# Designing a minibinder for a Parvibaculum copper-binding protein

The surface before us belongs to a copper-binding protein from Parvibaculum. It is mostly loops, with a small hydrophobic patch bordered by glutamates and glutamines and a stretch of helix at one side. A 93-residue minibinder covers it with its first and third helices.

Target sequence: MKMRFAALLTASLALATSSAFASDMDDGHNHAAAYGEPGDAKKADRTVTIEATEIAFNVKELTFRKGETVRFVFVNKGEQPHEFMIADAAELADHRQMMQQMAGMSMESMGHKSPNAISTEPGETKELVWTFTNAGEFQFACNYPGHAEVGMEGKIVVK

Starting binder sequence: SAEDRAEAEHRFEQLLIFLRQLIESAARRARRASGSEDEARARLSPDSPEMRELLQDLKDRFHANVRGLASPEQLARRDRRFEEVMREELRRQ

Predicted complex (target, then binder):
């Protein structure tokens, strides 16, 4: 029966749907971190202003509730570029090392945007909206070379 | 430990990068705020009250950051290097 060789072609079409499964697997895991996820500005529970001077942030510790959505307003009052990045200690250290390597190569900043970070030029104001999905101790920092080392960092406690 | 001292050395090299940037920024600000080159140079003197306070604050912050990592000898050597870089950069401005 020559018509049953066409049934093998339908099994080959099932392999084509496997490609759709691989596409779906790319969607999920890189967005979920212990320290939270991008928030909806319309659902912000609180606005917090963070000011960066020449060598400091205006705060050293922030406390939030589990599930709280916070609108961070980051104001660069200094004459240098500054970053505000929320993460755990390990990710902050990794990002800092990456930025140190880029500065050492004398390259223009790569356009890698992180959903958990904002960068500002002198005099800029930018916003980051973040939802703290898990209780824990996290951090914020400026990861430009030398900035965290002089104290541009702080603690985030989520209860 | 040797690992702690290596980390402190790394952080000090980052501090020197920051110090140069800070002095360059201060120089730009001084030029914008001054009516003459002599006035701008006076603002950038390491002995001016503002510069002395800023540079001492920076050194204190670094010492606090590396406490428990750096040896006393390492700190003394790095303090001398800090002064060298600071004076060199101020002269370049």
């Amino acid at each position: 029966m020559k018509m049953r060789f066409a049934a093998l072609l339908t099994a080959s079409l099932a392999l084509a749907t496997s490609s759709a499964f691989a596409s779906d697997m790319d969607d999920g895991h890189n967005h979920a971190a212990a320290y939270g996820e991008p928030g909806d500005a319309k659902k912000a529970d609180r606005t917090v202003t963070i000011e960066a001077t020449e060598i400091a942030f205006n705060v050293k510790e922030l406390t939030f509730r589990k599930g709280e959505t916070v609108r961070f307003v980051f104001v660069n009052k200094g004459e240098q570029p500054h970053e505000f990045m929320i993460a755990d200690a390990a990710e902050l250290a990794d990002h800092r090392q990456m930025m140190q390597q880029m500065a050492g190569m004398s390259m223009e900043s790569m356009g890698h945007k992180s959903p958990n970070a904002i960068s500002t030029e002198p005099g800029e104001t930018k916003e980051l909206v973040w939802t703290f999905t898990n209780a824990g101790e996290f951090q914020f920092a400026c990861n430009y070379p030398g900035h965290a080392e002089v104290g541009m960092e702080g603690k985030i406690v989520v209860k | 430990s040797a690992e702690d001292r290596a980390e402190a050395e790394h952080r000090f090299e980052q501090l020197l990068i920051f110090l140069r940037q800070l002095i360059e920024s201060a120089a730009r600000r001084a030029r914008r705020a001054s009516g003459s080159e002599d006035e701008a140079r006076a603002r950038l003197s390491p002995d001016s009250p503002e510069m002395r306070e800023l540079l001492q604050d920076l050194k204190d912050r670094f010492h606090a950051n590396v406490r428990g990592l750096a040896s006393p000898e390492q700190l003394a050597r790095r303090d001398r290097r800090f002064e060298e870089v600071m004076r060199e950069e101020l002269r370049r401005q």

All structures and binding effects here are computed, not measured. Each mutant carries two substitutions in the binder and is compared with the parent sequence, meaning the best design so far.

## The hydrophobic patch and its rim

What is the effect of F18M with D57Q on binding?

Prediction: None, so the parent sequence stays. On binder helix 1, Met18 covers the same target residues as Phe18: Ile55, Gly146, His147 and Val150. On helix 3, Gln57 leans more closely on target Ile55 than the aspartate does. A flexible nonpolar chain seems able to stand in for the ring, at least in this pairing.

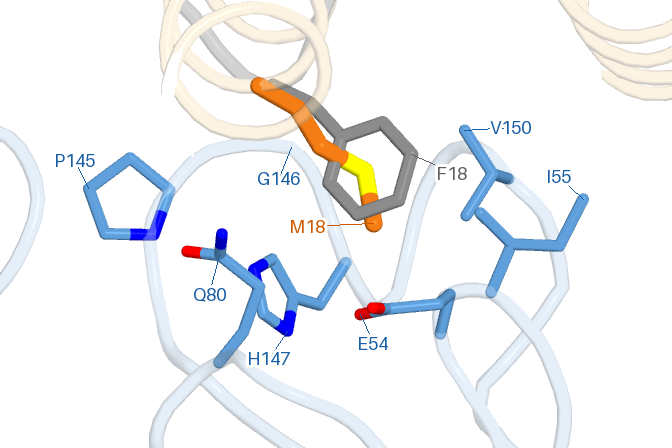
F18M, with the old side chain in gray, the new one in orange, and target residues including Ile55, His147 and Val150 in blue. These views use one predicted model apiece and draw its polar contacts as dashes; a bond that most other predictions lack is treated as absent in the text.

Do L15I and F18Q do anything to binding at all?

Prediction: Yes, they weaken it greatly. The binder can no longer be placed reliably on the target. In the parent sequence, Leu15 only grazes target Val150 while Phe18 lies across the patch, so a polar amide in nonpolar surroundings is the likelier culprit.

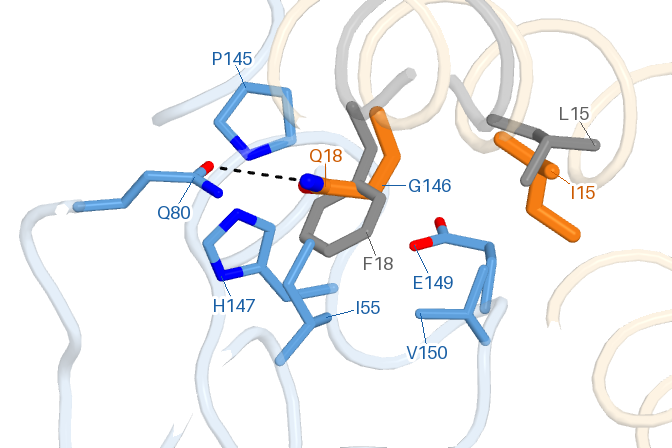
F18Q and L15I beside target Ile55, Gly146, His147 and Val150.

Should a binder carrying Q21R and R61Y bind worse than the parent sequence?

Prediction: Yes, far worse, and no dependable complex emerges. The binder's original Gln21 hydrogen-bonds to target His147, while its Arg61 lies against target Ile55 and Val150 and bonds to the latter's backbone. Disturbing either site could account for the loss.

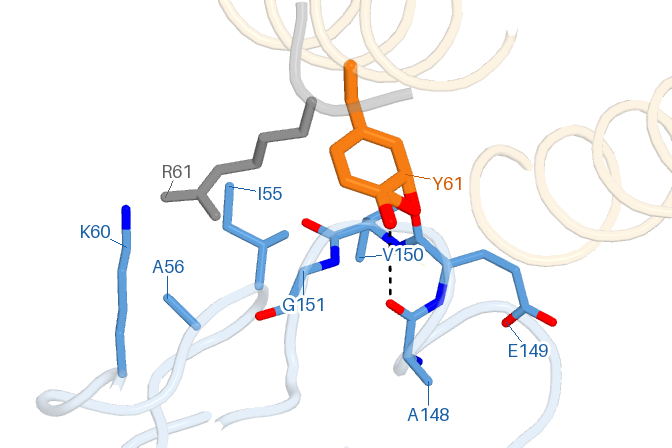
R61Y near target Ile55, Lys60 and Val150.

Which word describes binding after Q14A and L58E?

Prediction: Decline, and a large one. Binder Gln14 rests on target Gln100 and Glu149, which alanine scarcely reaches. Binder Glu58 gives up leucine's contact with target Val150, and its charge probably suits neither that nonpolar side chain nor the acidic rim.

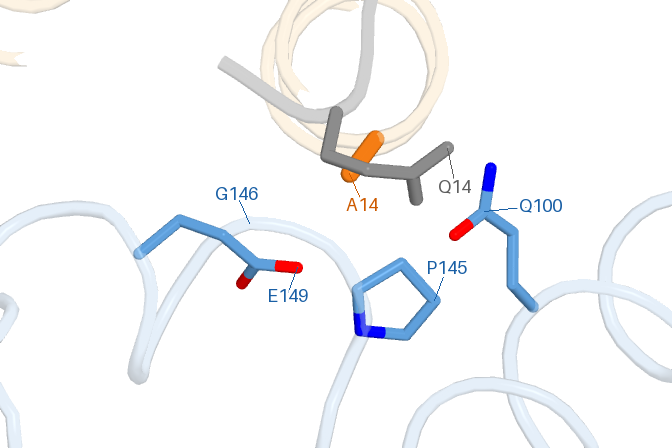
Q14A among target Gln100, Pro145, Gly146 and Glu149.

Does Q14N with R61I change binding?

Prediction: Yes, it weakens it. Binder Asn14 gains hydrogen bonds to target Gln100 and Glu149, but Ile61 only brushes target Val150, losing arginine's packing and backbone bond. Binder Asn65 also loses its bond to the backbone of target Glu149. The losses on helix 3 appear to outweigh the gains on helix 1.

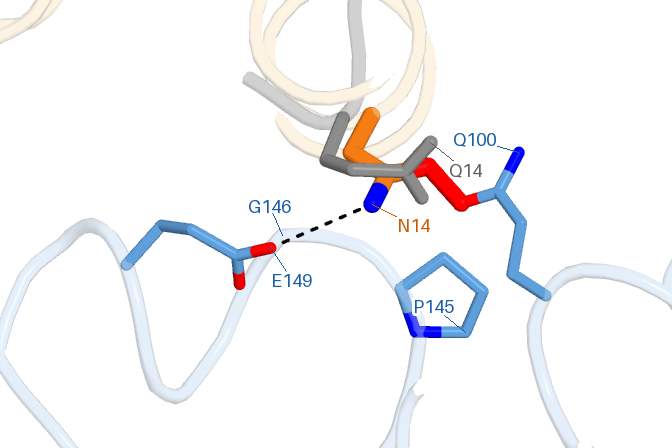
Q14N with target Gln100, Pro145 and Glu149.

Would you expect R11H with F18E to bind worse than the parent sequence?

Prediction: Yes, much worse, with no trustworthy bound arrangement. The binder loses an arginine next to target Glu149 and acquires a carboxylate where its ring meets the patch. Stripping water from that charge would plausibly be costly.

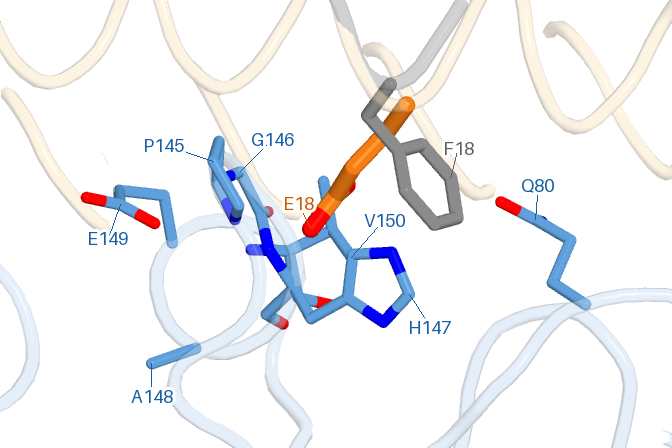
F18E, laid onto the parent sequence's pose, near target Gly146, His147 and Val150.

How would you sum up the binding effect of F18L and S25E?

Prediction: Decline. Binder Leu18 keeps most of the patch but misses target Ile55. Binder Glu25 brings a negative charge near target Glu79, which loses its bonds to binder Arg28 and Arg32. Poorer packing and repulsion may both contribute.

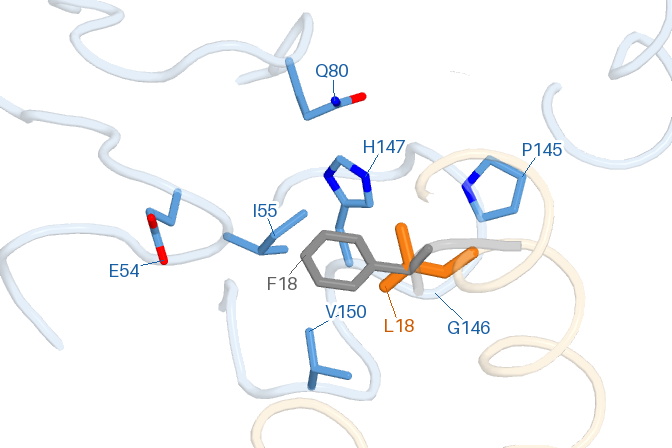
F18L facing target Ile55, Gly146, His147 and Val150.

Do Q14Y and R61F make any difference to binding?

Prediction: Yes, they weaken it severely. No reliable placement is found, so there are no new contacts to read. The rings may fit poorly where binder Gln14 and Arg61 lie along the target, and phenylalanine cannot replace arginine's hydrogen bond to the backbone of target Val150.

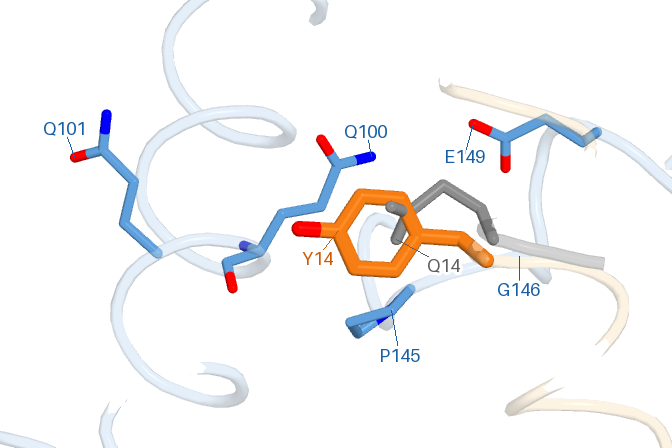
Q14Y, superimposed on the parent sequence's pose, near target Gln100, Pro145 and Glu149.

Is the mutant with F18I and L54F likely to bind worse than the parent sequence?

Prediction: Yes, worse. Binder Ile18 loses the ring's contact with target His147. Binder Phe54, although larger than leucine, no longer holds against target Ile55, and binder Arg61 leaves that residue too. Being hydrophobic is apparently not enough; shape seems to matter as well.

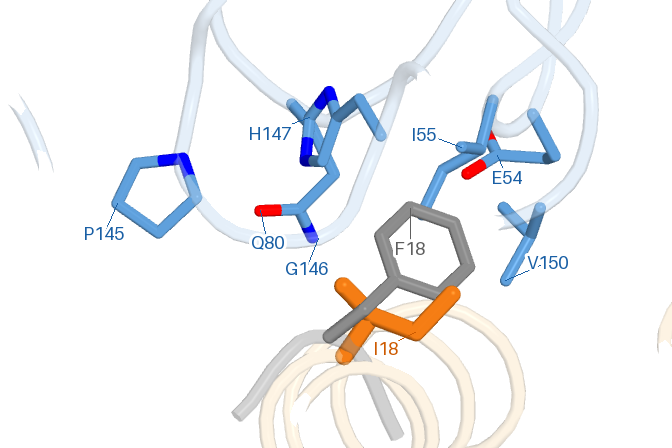
F18I beside target Ile55, Gly146, His147 and Val150.

## The acidic edge and the neighboring loops

What follows for binding from S25Y and L58D?

Prediction: Decline, a steep one, leaving no credible pose. Tyrosine may crowd the spot where binder Ser25 meets target Glu79. Meanwhile, aspartate replaces the binder leucine that touches target Val150, echoing the earlier mutant with an acid at position 58.

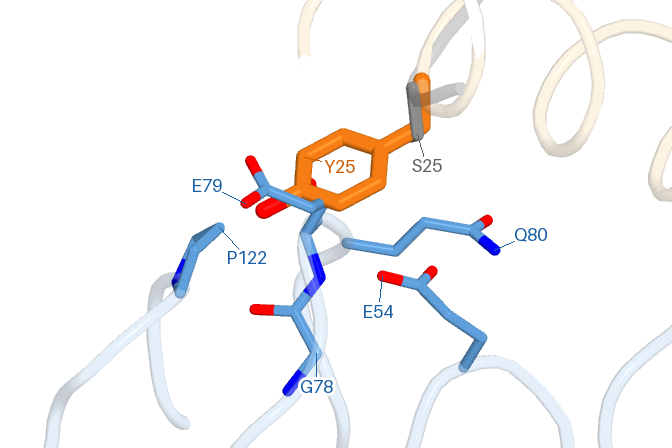
S25Y, laid onto the parent sequence's pose, near target Glu54, Glu79 and Gln80.

Does binding respond to F18Y with R29A?

Prediction: Yes, it weakens. Binder Tyr18 hydrogen-bonds to target His82 and the backbone of target Glu54, but it leaves target Gly146 and Val150, and the whole binder shifts. Its Ala29 cannot keep arginine's salt bridge to target Glu54. New hydrogen bonds need not repay what a rearrangement costs.

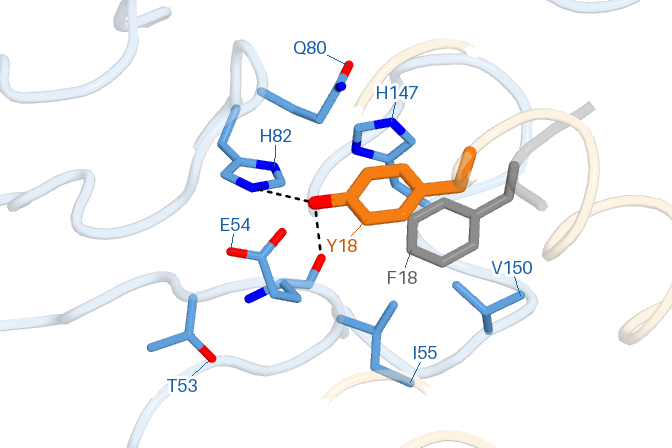
F18Y among target Glu54, Ile55, His82 and His147.

Should Q14A with N65Q bind less well than the parent sequence?

Prediction: Yes, less well. Both new residues still touch target Glu149, but Ala14 loses the packing against target Gln100, and Gln65 lacks asparagine's hydrogen bond to the target backbone at Glu149. One extra methylene may put the amide out of position.

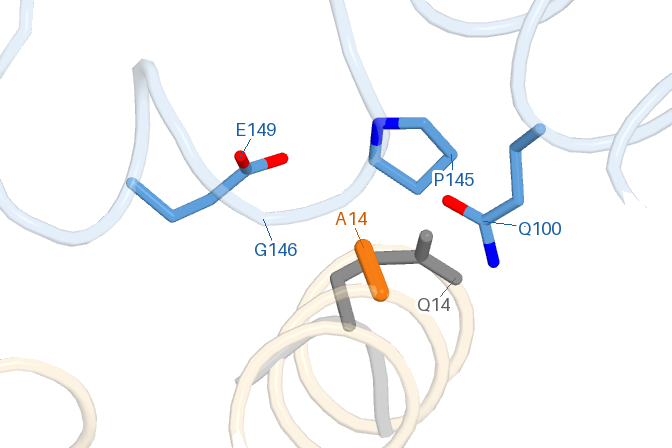
Q14A near target Gln100, Pro145 and Glu149.

What verdict fits the binding effect of F18A and R32P?

Prediction: None, and the parent sequence is retained. Binder Ala18 touches only Gly146 and Val150 of the target, and Pro32, a poor helix residue, loses the salt bridge to target Glu79. Neighbors may compensate: binder Leu15 settles on target Val150, and binder Arg28 takes over the bridge. So a large side chain at position 18 does not appear indispensable.

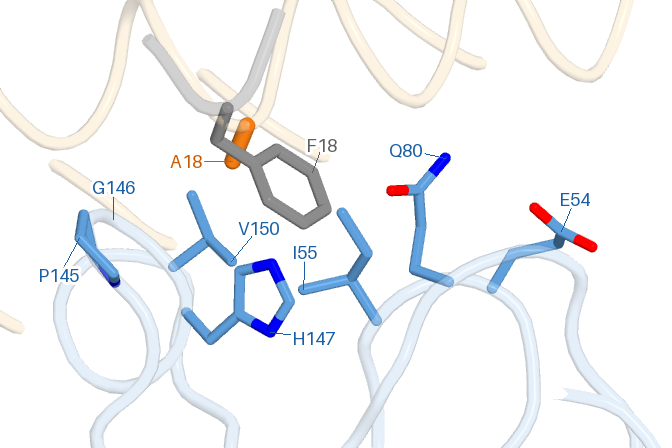
F18A facing target Ile55, Gly146, His147 and Val150.

Do Q14N and R29K alter binding at all?

Prediction: Yes, they strengthen it, and this mutant becomes the parent sequence. Binder Asn14 again hydrogen-bonds to target Gln100 and Glu149 and rests on target Pro145. Lys29 gives up the salt bridge to target Glu54, while binder Gln21 and Ser25 trade their earlier contacts for hydrogen bonds with target Gln80. The shorter amide at 14 is an attractive explanation, though neither substitution is tested alone.

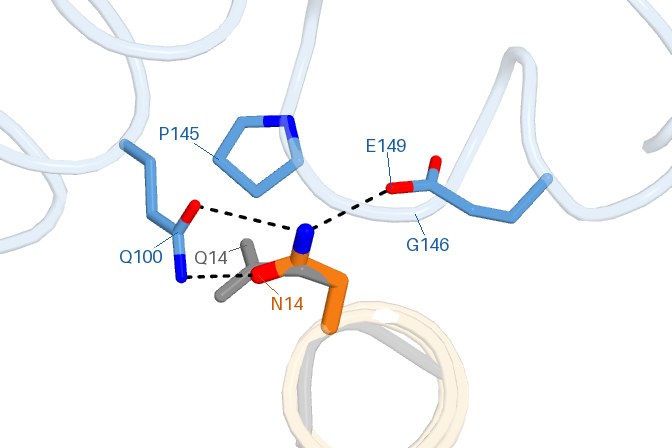
Q14N beside target Gln100, Pro145, Gly146 and Glu149.

With Asn14 and Lys29 carried forward, should adding R32S and L54I make binding worse?

Prediction: Yes, far worse. Ser32 loses the salt bridge to target Glu79, Ile54 loses hold of target Ile55, and binder Asp57 and Leu58 lose contacts with the patch. Since an earlier mutant tolerates losing Arg32, suspicion falls on position 54, where a beta-branched side chain may unsettle the packing of helix 3.

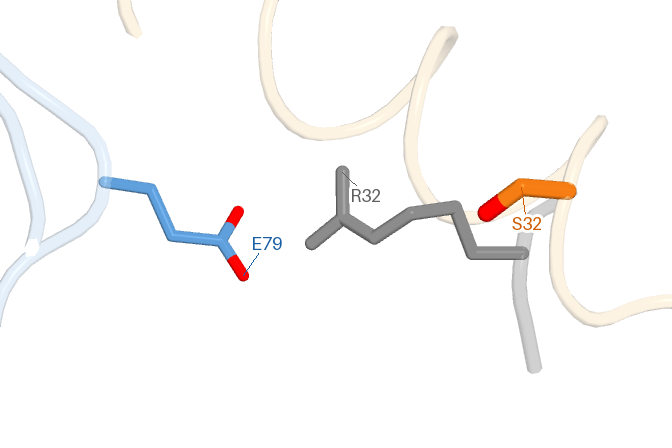
R32S with target Glu79.

Can you name the binding consequence of Q21N and R61F?

Prediction: Decline, by a wide margin. With asparagine at 21, the binder loses a backbone hydrogen bond with target Gln80. Its Phe61 keeps target Val150 but not Ile55, and binder Asp57 and Leu58 again lose packing. This suggests that helix 3 sits less snugly.

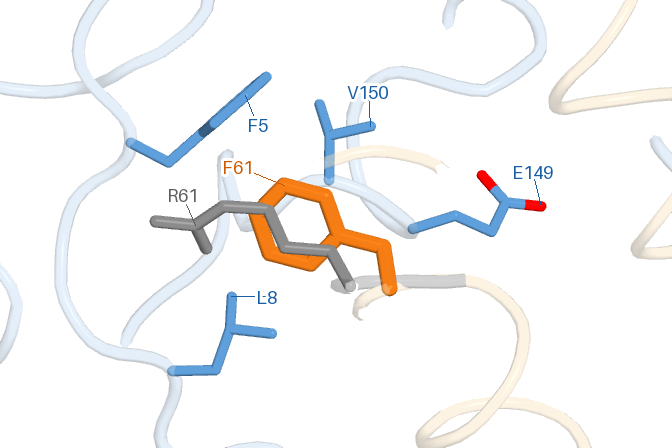
R61F near target Glu149 and Val150, with the old binder laid onto the new pose.

Does Q21H with S25D have any effect on binding?

Prediction: Yes, it weakens it. Binder His21 touches target Gln80 without the former backbone hydrogen bond. Binder Asp25 keeps serine's bond to that glutamine but also presses against target Glu79. As with glutamate at 25, neighboring negative charges are a possible cost.

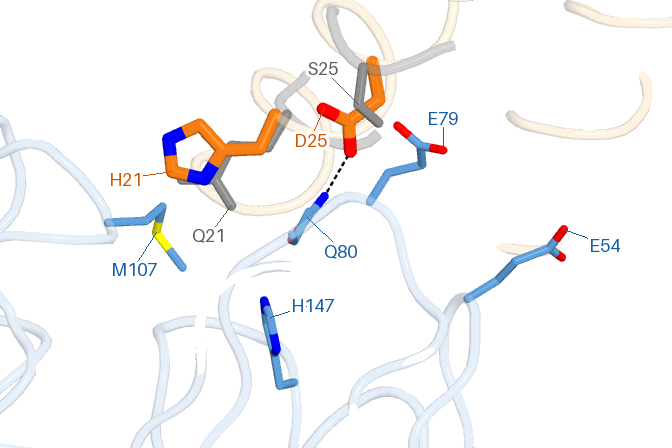
S25D and Q21H beside target Glu79, Gln80 and His147.

## The near end of binder helix 1

Should E7A with R11A bind worse than the parent sequence?

Prediction: No, it should bind better, and both substitutions are kept. Binder position 7 makes no lasting target contact as either residue, and Ala11 touches target Glu149 as arginine does. Farther along, binder Leu22 gains contact with target Gln80. The contacts explain little here; alanine's preference for helices may help.

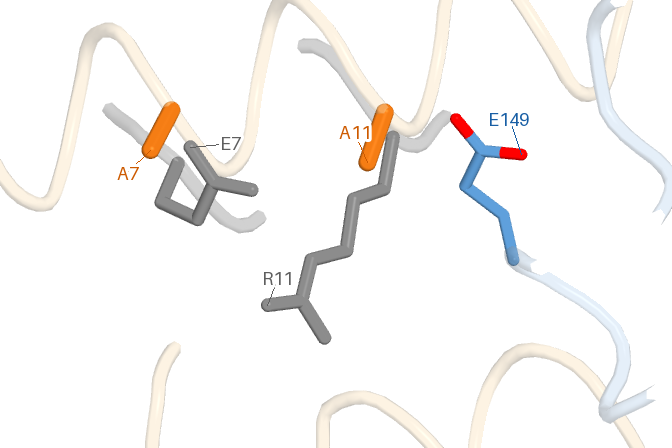
R11A and E7A with target Glu149.

## The interface as a whole

The best design carries E7A, R11A, Q14N and R29K. Its interface is modelled with confidence, and it is predicted to bind better than the starting design.

Final binder sequence: SAEDRAAAEHAFENLLIFLRQLIESAARKARRASGSEDEARARLSPDSPEMRELLQDLKDRFHANVRGLASPEQLARRDRRFEEVMREELRRQ

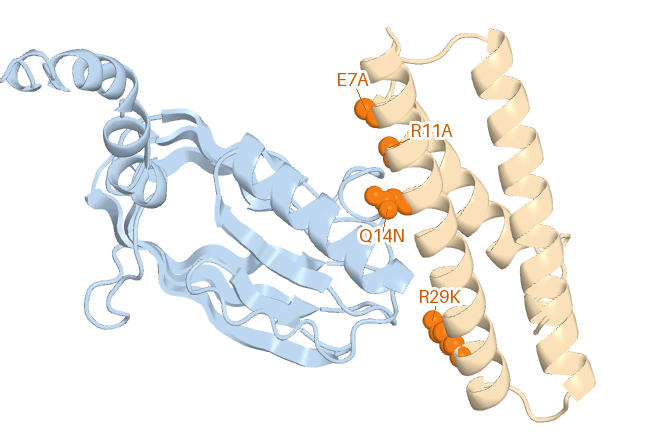
The final complex, with the target in pale blue, the binder in pale orange, and the side chains changed by E7A, R11A, Q14N and R29K as orange spheres.

What, then, does this target want? Because substitutions come in pairs, each preference is an inference. The predictions favor a nonpolar center, with binder Phe18 over target Ile55, Gly146, His147 and Val150, and binder Ile17 on target Pro145. Methionine or alanine at 18 is tolerated in the pairings tried. On binder helix 3, they favor leucines at 54 and 58 and the long chain of Arg61 across the patch, despite the like charge of target Lys60 nearby.

Around that center, the predictions favor well-placed polar groups: binder Asn14 between target Gln100 and Glu149, binder His10 at target Gln100, binder Asn65 at the backbone of target Glu149, and binder Gln21 and Ser25 at target Gln80. A binder arginine pairs with target Glu79, while alanines suffice at binder positions 7 and 11.

The changes to avoid are those that accompany weaker predicted binding: polar or charged groups at binder position 18, and even leucine or isoleucine there; acids at 25 or 58; alanine at 14; aromatic rings at 14, 25 or 61; and the replacements tried for Gln21, Leu54, Arg61 and Asn65, however conservative some of them look.